Substitutions in a minibinder against a bacterial sliding clamp protein

The target is a bacterial DNA polymerase III beta sliding clamp central domain-containing protein.

Target sequence: MYEIKKAESGEKDFGKALFVCKAILADSIRPFTRVVHVEHIKSGSRLVCTDGHRLHVAEIALKIESGDYEPVVTKGSIILRGPVDGAAFPNWKRIVPQTATEKGIVSLGGSDLGKNEHTCEKMSLAFFSIMGKTGEPVNLRFLDDLPKQDLKVFVQEKRHRALLFRPAGEDEGIYAVIMPIAA

Starting binder sequence: MSEVDKLYEGLGGDDFKLSKKQKKAIKKRFGYSSKQVDSMEKNIRKKGKKLKITKEDIENILKKLE

Computed backbone of the complex, before any changes:
Amino acid sequence: MYEIKKAESGEKDFGKALFVCKAILADSIRPFTRVVHVEHIKSGSRLVCTDGHRLHVAEIALKIESGDYEPVVTKGSIILRGPVDGAAFPNWKRIVPQTATEKGIVSLGGSDLGKNEHTCEKMSLAFFSIMGKTGEPVNLRFLDDLPKQDLKVFVQEKRHRALLFRPAGEDEGIYAVIMPIAA
Amino acid sequence: MSEVDKLYEGLGGDDFKLSKKQKKAIKKRFGYSSKQVDSMEKNIRKKGKKLKITKEDIENILKKLE
């Protein structure tokens, strides 16, 4: 069992772990959508979540044994209980586009986002910007779960046309893959 | 003047308006309500130029909505 605390000075782990956990589908009957998949790496740990429609990945400094964990997200911490068996986490690296074309930068932060506004009102500019740049419509809820910053958007030029989002600025070891709405 | 040209020239003013057919496409194919689509239209109209939405972006949007 591991704990990722919000209050730890100099650590960005909580914000990254929270971003990853936003891809969880807690009410699903599919066990892999309810876990955080952890891979040990030299610099710490890689956290991965997917609900089958989007995939969130982050590298954090905390060293966690490789495995699948049941998360508990609180205001002040993320608790990873486990590891657990039977999640059957997919081969997520095959989902990440190996070759994708950069289509531009989308801004997910800024003054046009209201605290009390619905997701549609908050994310409408990102939705149209992404559709204009990539040709692909994206669920506004998935956009609302992305980091509130400038992101590079890439499109896989294959039949699935997966979208890859990475920070436009300094590489913080985070990214997301989103399958566009089938139209 | 093409529909793309009209929409692009309407950014930053009051003249960016999606057609009834385009709004219906967003509602039906992407699962949004009329109120949500009207809010989307308003936001892109008011802020799209500041966020550097290009004429090519609009062309691609309209092509997707066909």

Every structure and outcome described here is a computational prediction, and none has been measured.

Trial 1 makes the binder substitutions I26W, L51M and E56K in its second, third and fourth helices. The starting design, which serves as the baseline, has no reliable placement on the target, so the old residues have no assignable contacts. The modelled interaction gets weaker. The variant also lacks a dependable pose, leaving no contacts to explain the result.

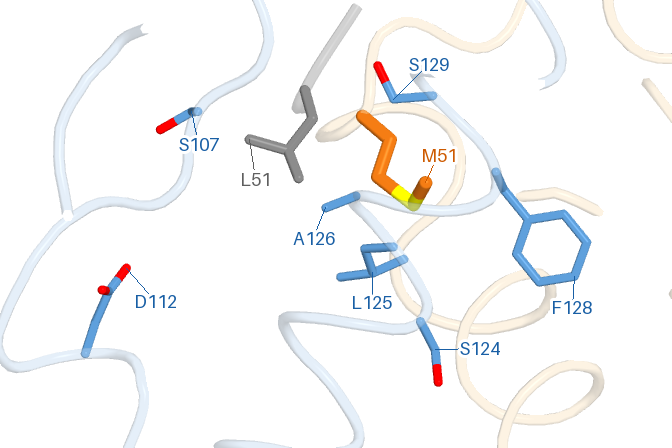
Binder L51M near target L125 and F128, with the old side chain gray, the new one orange and target residues blue. Here and below, any dashes link polar atoms that lie close in one sampled model; the description keeps to bonds found in a majority of the models.

Trial 2 combines F30K in the binder's second helix, Y32W in the following loop and I61Y in the fourth helix, all without known partners. The result is a weaker modelled interaction. Placement remains uncertain, and no single substitution can be blamed.

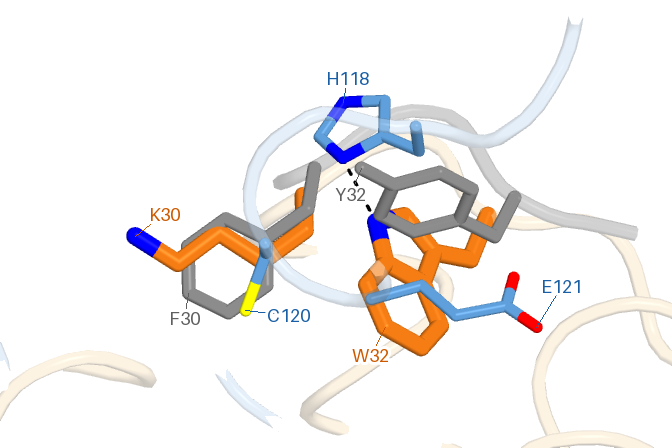
Binder Y32W and F30K with target H118, C120 and E121, the old binder overlaid on the new pose.

Trial 3 puts M40Y and I44V into the binder's third helix, where neither old residue has defined contacts. The modelled interaction weakens. One side chain grows and the other shrinks, but without a credible pose their fit cannot be judged.

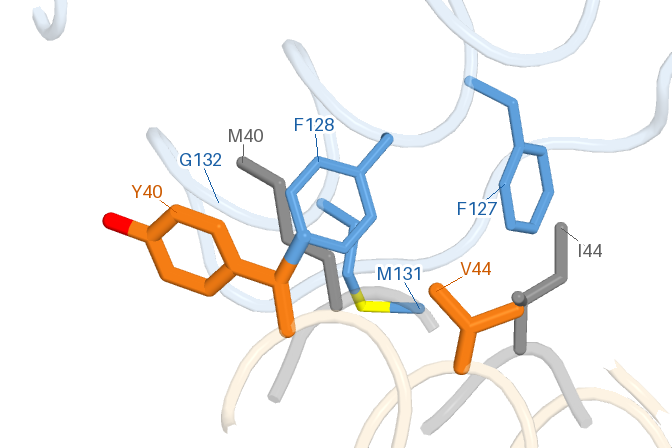
Binder M40Y and I44V with target F127, F128 and M131, the old binder overlaid on the new pose.

Trial 4 pairs Y32R in the binder's loop with N43H in its third helix, again with no established contacts. This makes the modelled interaction weaker. The binder still finds no settled position, and the baseline stays.

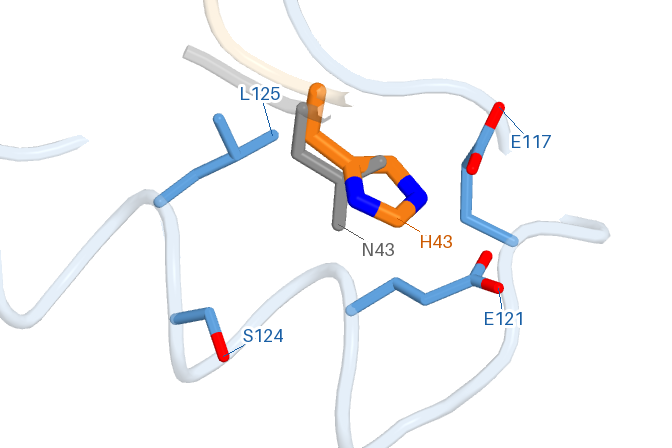
Binder N43H with target E117, E121, S124 and L125.

Trial 5 tests I44V alone, shortening a binder side chain whose partners are undefined. The modelled interaction is about the same. A pose does emerge, with binder V44 against target L125 and F128. Valine suits these nonpolar neighbours, but the substitution is not kept.

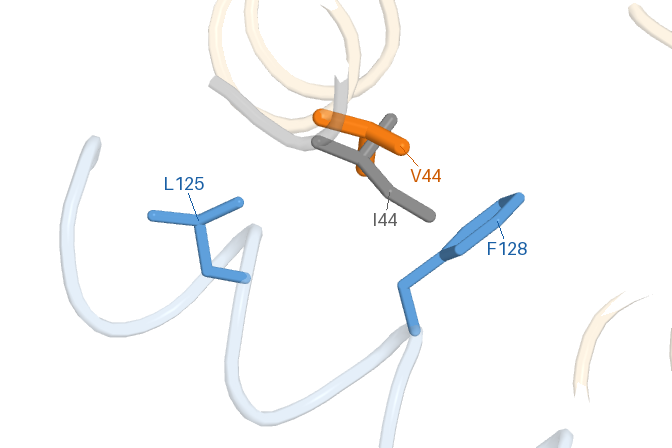
Binder I44V with target L125 and F128.

Trial 6 makes Y32F, removing the hydroxyl from a binder loop residue with no assigned contacts. The modelled interaction gets much stronger. Binder F32 rests against target F127 and L140. This greasy patch probably favors a plain aromatic ring, since burying a hydroxyl without a hydrogen-bond partner is costly. The poorer variants carrying bulkier tryptophan or charged arginine fit that reading, although both had other substitutions. Y32F enters the baseline.

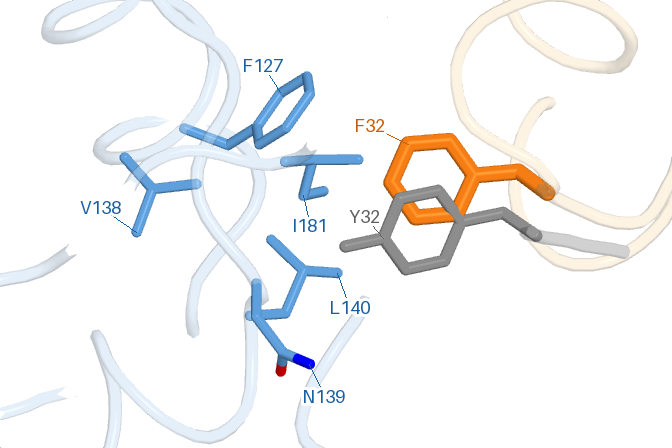
Binder Y32F with target F127, L140 and I181.

Trial 7 makes K46L and K47A in the binder's third helix and I61V in its fourth. K46 has no persistent partner, K47 lies against target L125, and I61 contacts target F128, M131 and G132. Little changes in the modelled interaction. Binder L46 remains unengaged, A47 meets target L113, and V61 loses target G132. Elsewhere, binder M40 gains target F127 and binder I53 and I58 gain target F128, while binder Q36 and M40 leave target C120. Gains and losses may cancel, and the baseline stands.

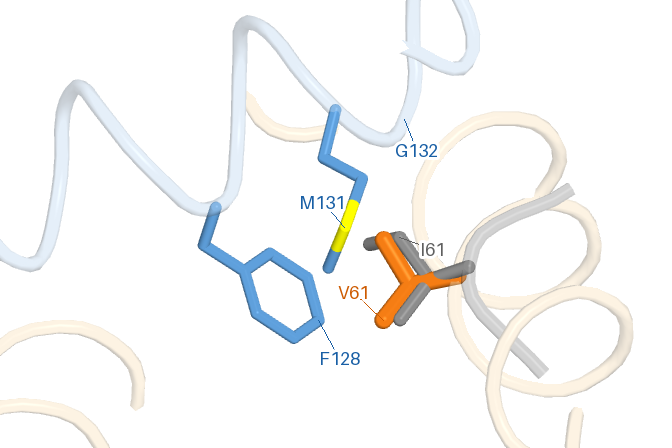
Binder I61V with target F128, M131 and G132.

Trial 8 introduces K64P near the end of the binder's fourth helix. K64 lies along target M131 and G135 and hydrogen-bonds to the G135 backbone. The modelled interaction becomes far weaker, and the binder loses its defined pose. Proline has neither lysine's reach nor a hydrogen-bond donor, and it tends to distort helices. Any of these could account for the loss.

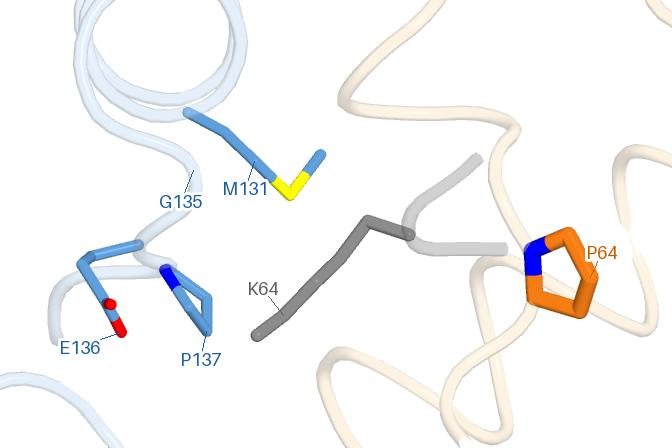
Binder K64P with target M131, G135, E136 and P137.

Trial 9 combines N43E, I53V and I61V. Binder N43 sits against target E121 and hydrogen-bonds to its backbone and to target S124. Binder I53, in a loop, grazes target F128, while I61 contacts target F128, M131 and G132. A weaker modelled interaction follows, and the pose shifts. Binder E43 loses the hydrogen bonds and only brushes the target. Binder V53 and I58 settle on target F128, but V61 loses target G132, M40 loses target C120 and F128, and K47 loses target L125. Repulsion between binder E43 and target E121 is a plausible cause, though it is not tested separately.

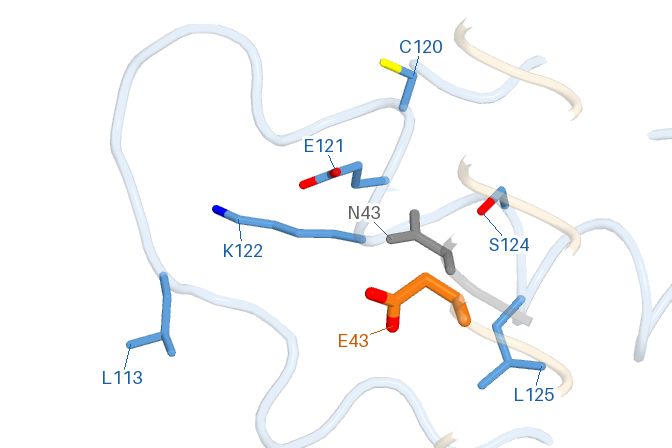
Binder N43E with target E121, S124 and L125.

Trial 10 makes D57H and K64R in the binder's fourth helix. D57 contacts target G132 and forms a salt bridge with target K133, while K64 holds target M131 and G135. The modelled interaction weakens sharply, and no reliable pose survives. Histidine cannot keep that salt bridge, which may matter in this particular baseline, but the two substitutions cannot be separated here.

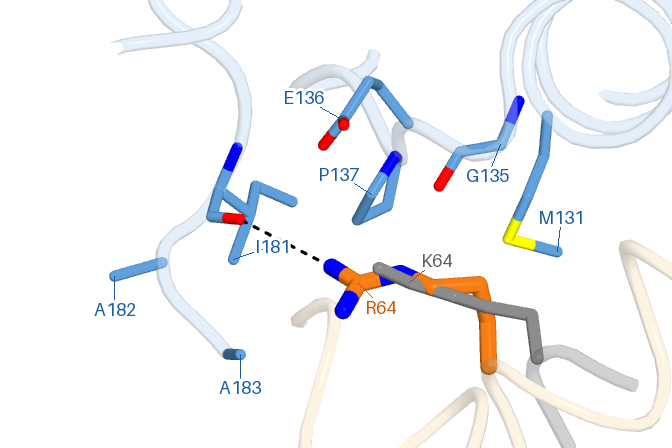
Binder K64R with target M131, G135, E136 and P137.

Trial 11 pairs M40L with K64R. Binder M40 contacts target C120, S124 and F128, and K64 contacts target M131 and G135. The modelled interaction holds roughly steady. Binder L40 keeps only target S124, and N43 gains target L113. Binder R64 retains target M131 and the G135 backbone hydrogen bond and reaches target P137. Arginine therefore seems tolerated, although the pair is not adopted.

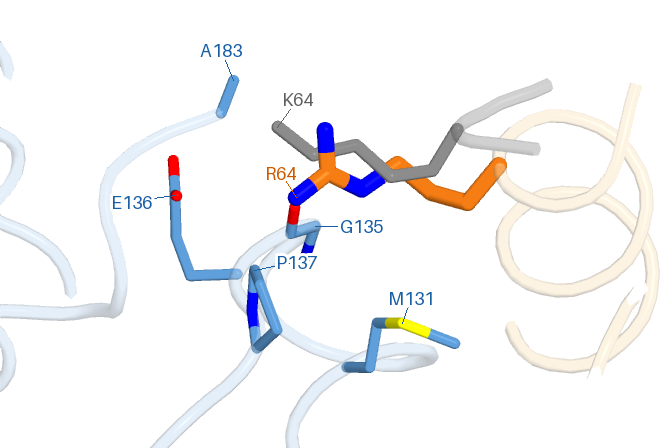
Binder K64R with target M131, G135, P137 and A183.

Trial 12 combines N43G, I44V and K64R. Binder N43 hydrogen-bonds to target E121 and S124, I44 lies on target L125 and F128, and K64 holds target M131 and G135. The modelled interaction gets stronger. Binder G43 only skims the target, while V44 keeps isoleucine's partners. Binder R64 lies against target M131 and P137 and hydrogen-bonds to the target backbone at G135 and A183. Binder F16 and I53 gain target F128, while M40 loses target C120 and K52 loses a backbone hydrogen bond to target K133.

Smaller side chains may let the third helix settle differently, and arginine offers more donors than lysine. No one substitution can take the credit, but the hydrogen bonds of binder N43 appear dispensable. All three enter the baseline.

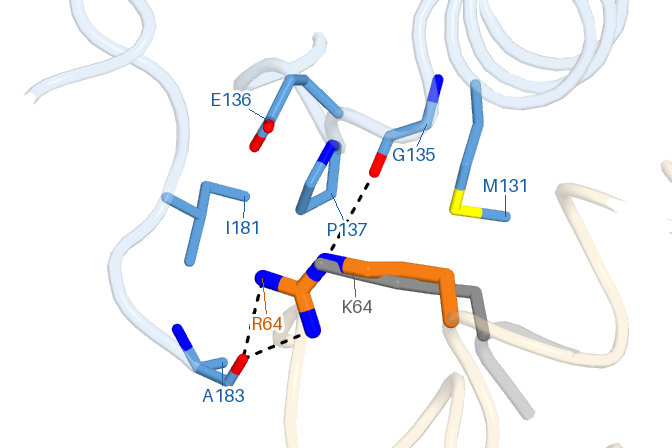
Binder K64R with target M131, G135, P137, I181 and A183.

Trial 13 tests M40L alone, where binder M40 rests on target S124 and F128. The modelled interaction is weaker. Binder L40 touches the same residues, so the contacts do not explain the decline. Branched leucine may fit this baseline less well than flexible methionine.

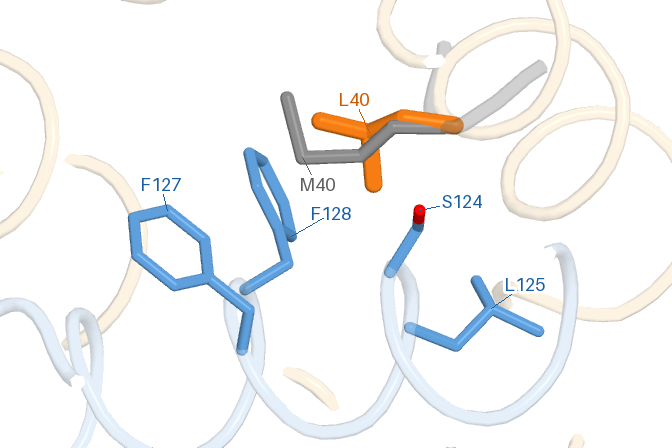
Binder M40L with target S124, L125, F127 and F128.

Trial 14 makes R29L in the binder's second helix and K50Q in its third. R29 brushes target I181 and A183, and K50 brushes target D112. The pair weakens the modelled interaction. Binder L29 has no lasting contact, Q50 still grazes target D112, and binder F30 and R64 both lose target A183. Binder R29 may help position that edge of the interface, and removing the charge near target D112 may also cost something.

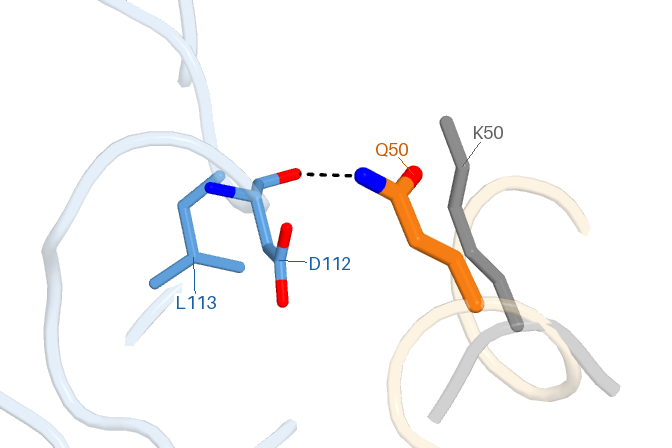
Binder K50Q with target D112 and L113.

Trial 15 makes R29Y and L51V. Binder R29 lightly touches target I181 and A183, while L51, in the third helix, contacts target L125. The modelled interaction gets much weaker. Binder Y29 has no regular partner, and V51 touches target S107 and L125. Binder K52 regains its backbone hydrogen bond to target K133, I53 moves from target F128 to S129, and F30 and R64 again lose target A183. That repeated loss suggests a supporting role for binder R29, though valine's poorer fit in helices could contribute too.

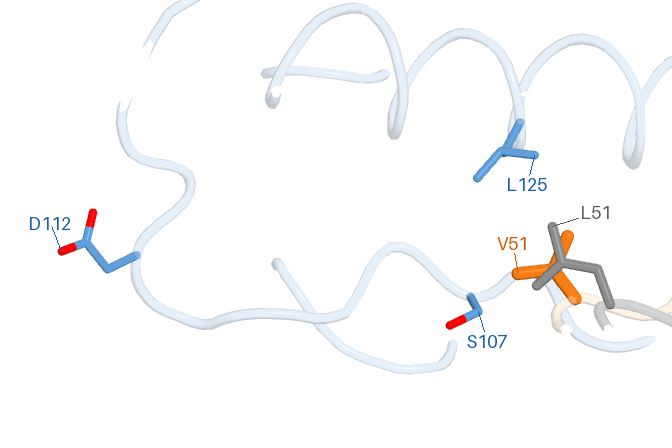
Binder L51V with target S107, D112 and L125.

Trial 16 pairs M40L with D57H. Binder M40 contacts target S124 and F128, while D57 contacts target G132 and forms a salt bridge with target K133. The outcome is a stronger modelled interaction. Binder L40 keeps methionine's partners, and H57 lies against target G132 and K133 without the salt bridge. Binder L11 gains target F128, S39 gains target C120, and K46 forms a salt bridge with target E121. Meanwhile binder F30 loses target A183, V44 loses target L125, and I53 loses target F128. Both substitutions are kept.

Only D57H separates this variant from trial 13, so histidine helps when binder L40 is present, perhaps by allowing a different seating against the target helix. Yet binder H57 and R64 together fared very badly in trial 10. Their value apparently depends on positions 40, 43 and 44, which differ between those two variants.

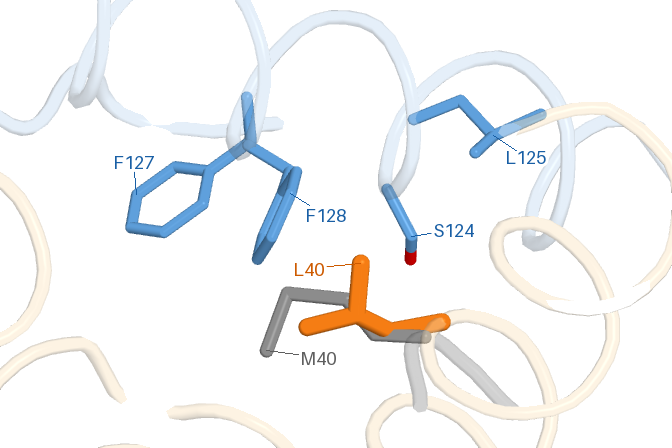
Binder M40L with target S124, L125, F127 and F128.

The best design overall comes from trial 16 and carries Y32F, M40L, N43G, I44V, D57H and K64R. Its modelled interaction is far stronger than the starting design's, and its interface is predicted with confidence.

Final binder sequence: MSEVDKLYEGLGGDDFKLSKKQKKAIKKRFGFSSKQVDSLEKGVRKKGKKLKITKEHIENILKRLE

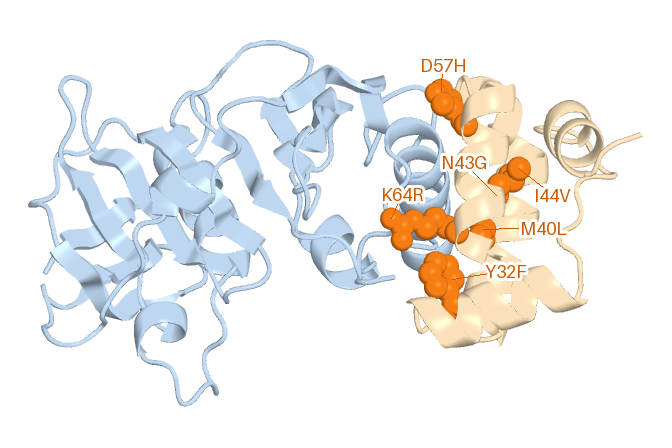
The final complex, with the target pale blue, the binder pale orange and side chains that differ from the start as orange spheres.

The predictions favor a binder that covers the target's nonpolar helical surface around F127, F128 and M131. The clearest preference is phenylalanine at binder position 32, against target F127 and L140, with binder F30 alongside on target F127, M131, P137 and I181. Target F128 is surrounded by hydrophobic binder residues L11, F16, L40, V44, L51 and I61.

Around that core, the predictions favor a long hydrogen-bond donor at binder position 64. In the final design, arginine there reaches the target's G135 backbone and forms a salt bridge with target E136. Binder Q36 and N60 add hydrogen bonds to target S124 and G132, and binder K46 pairs with target E121. Glycine at binder position 43, valine at 44, leucine at 40 and histidine at 57 are supported only in combination with other substitutions.

The predictions argue most directly against proline at binder position 64 and a ring hydroxyl at 32. With less certainty, since other substitutions came along, they disfavor tryptophan or arginine at 32, an acidic residue at 43 beside target E121, and replacing binder R29 with leucine or tyrosine.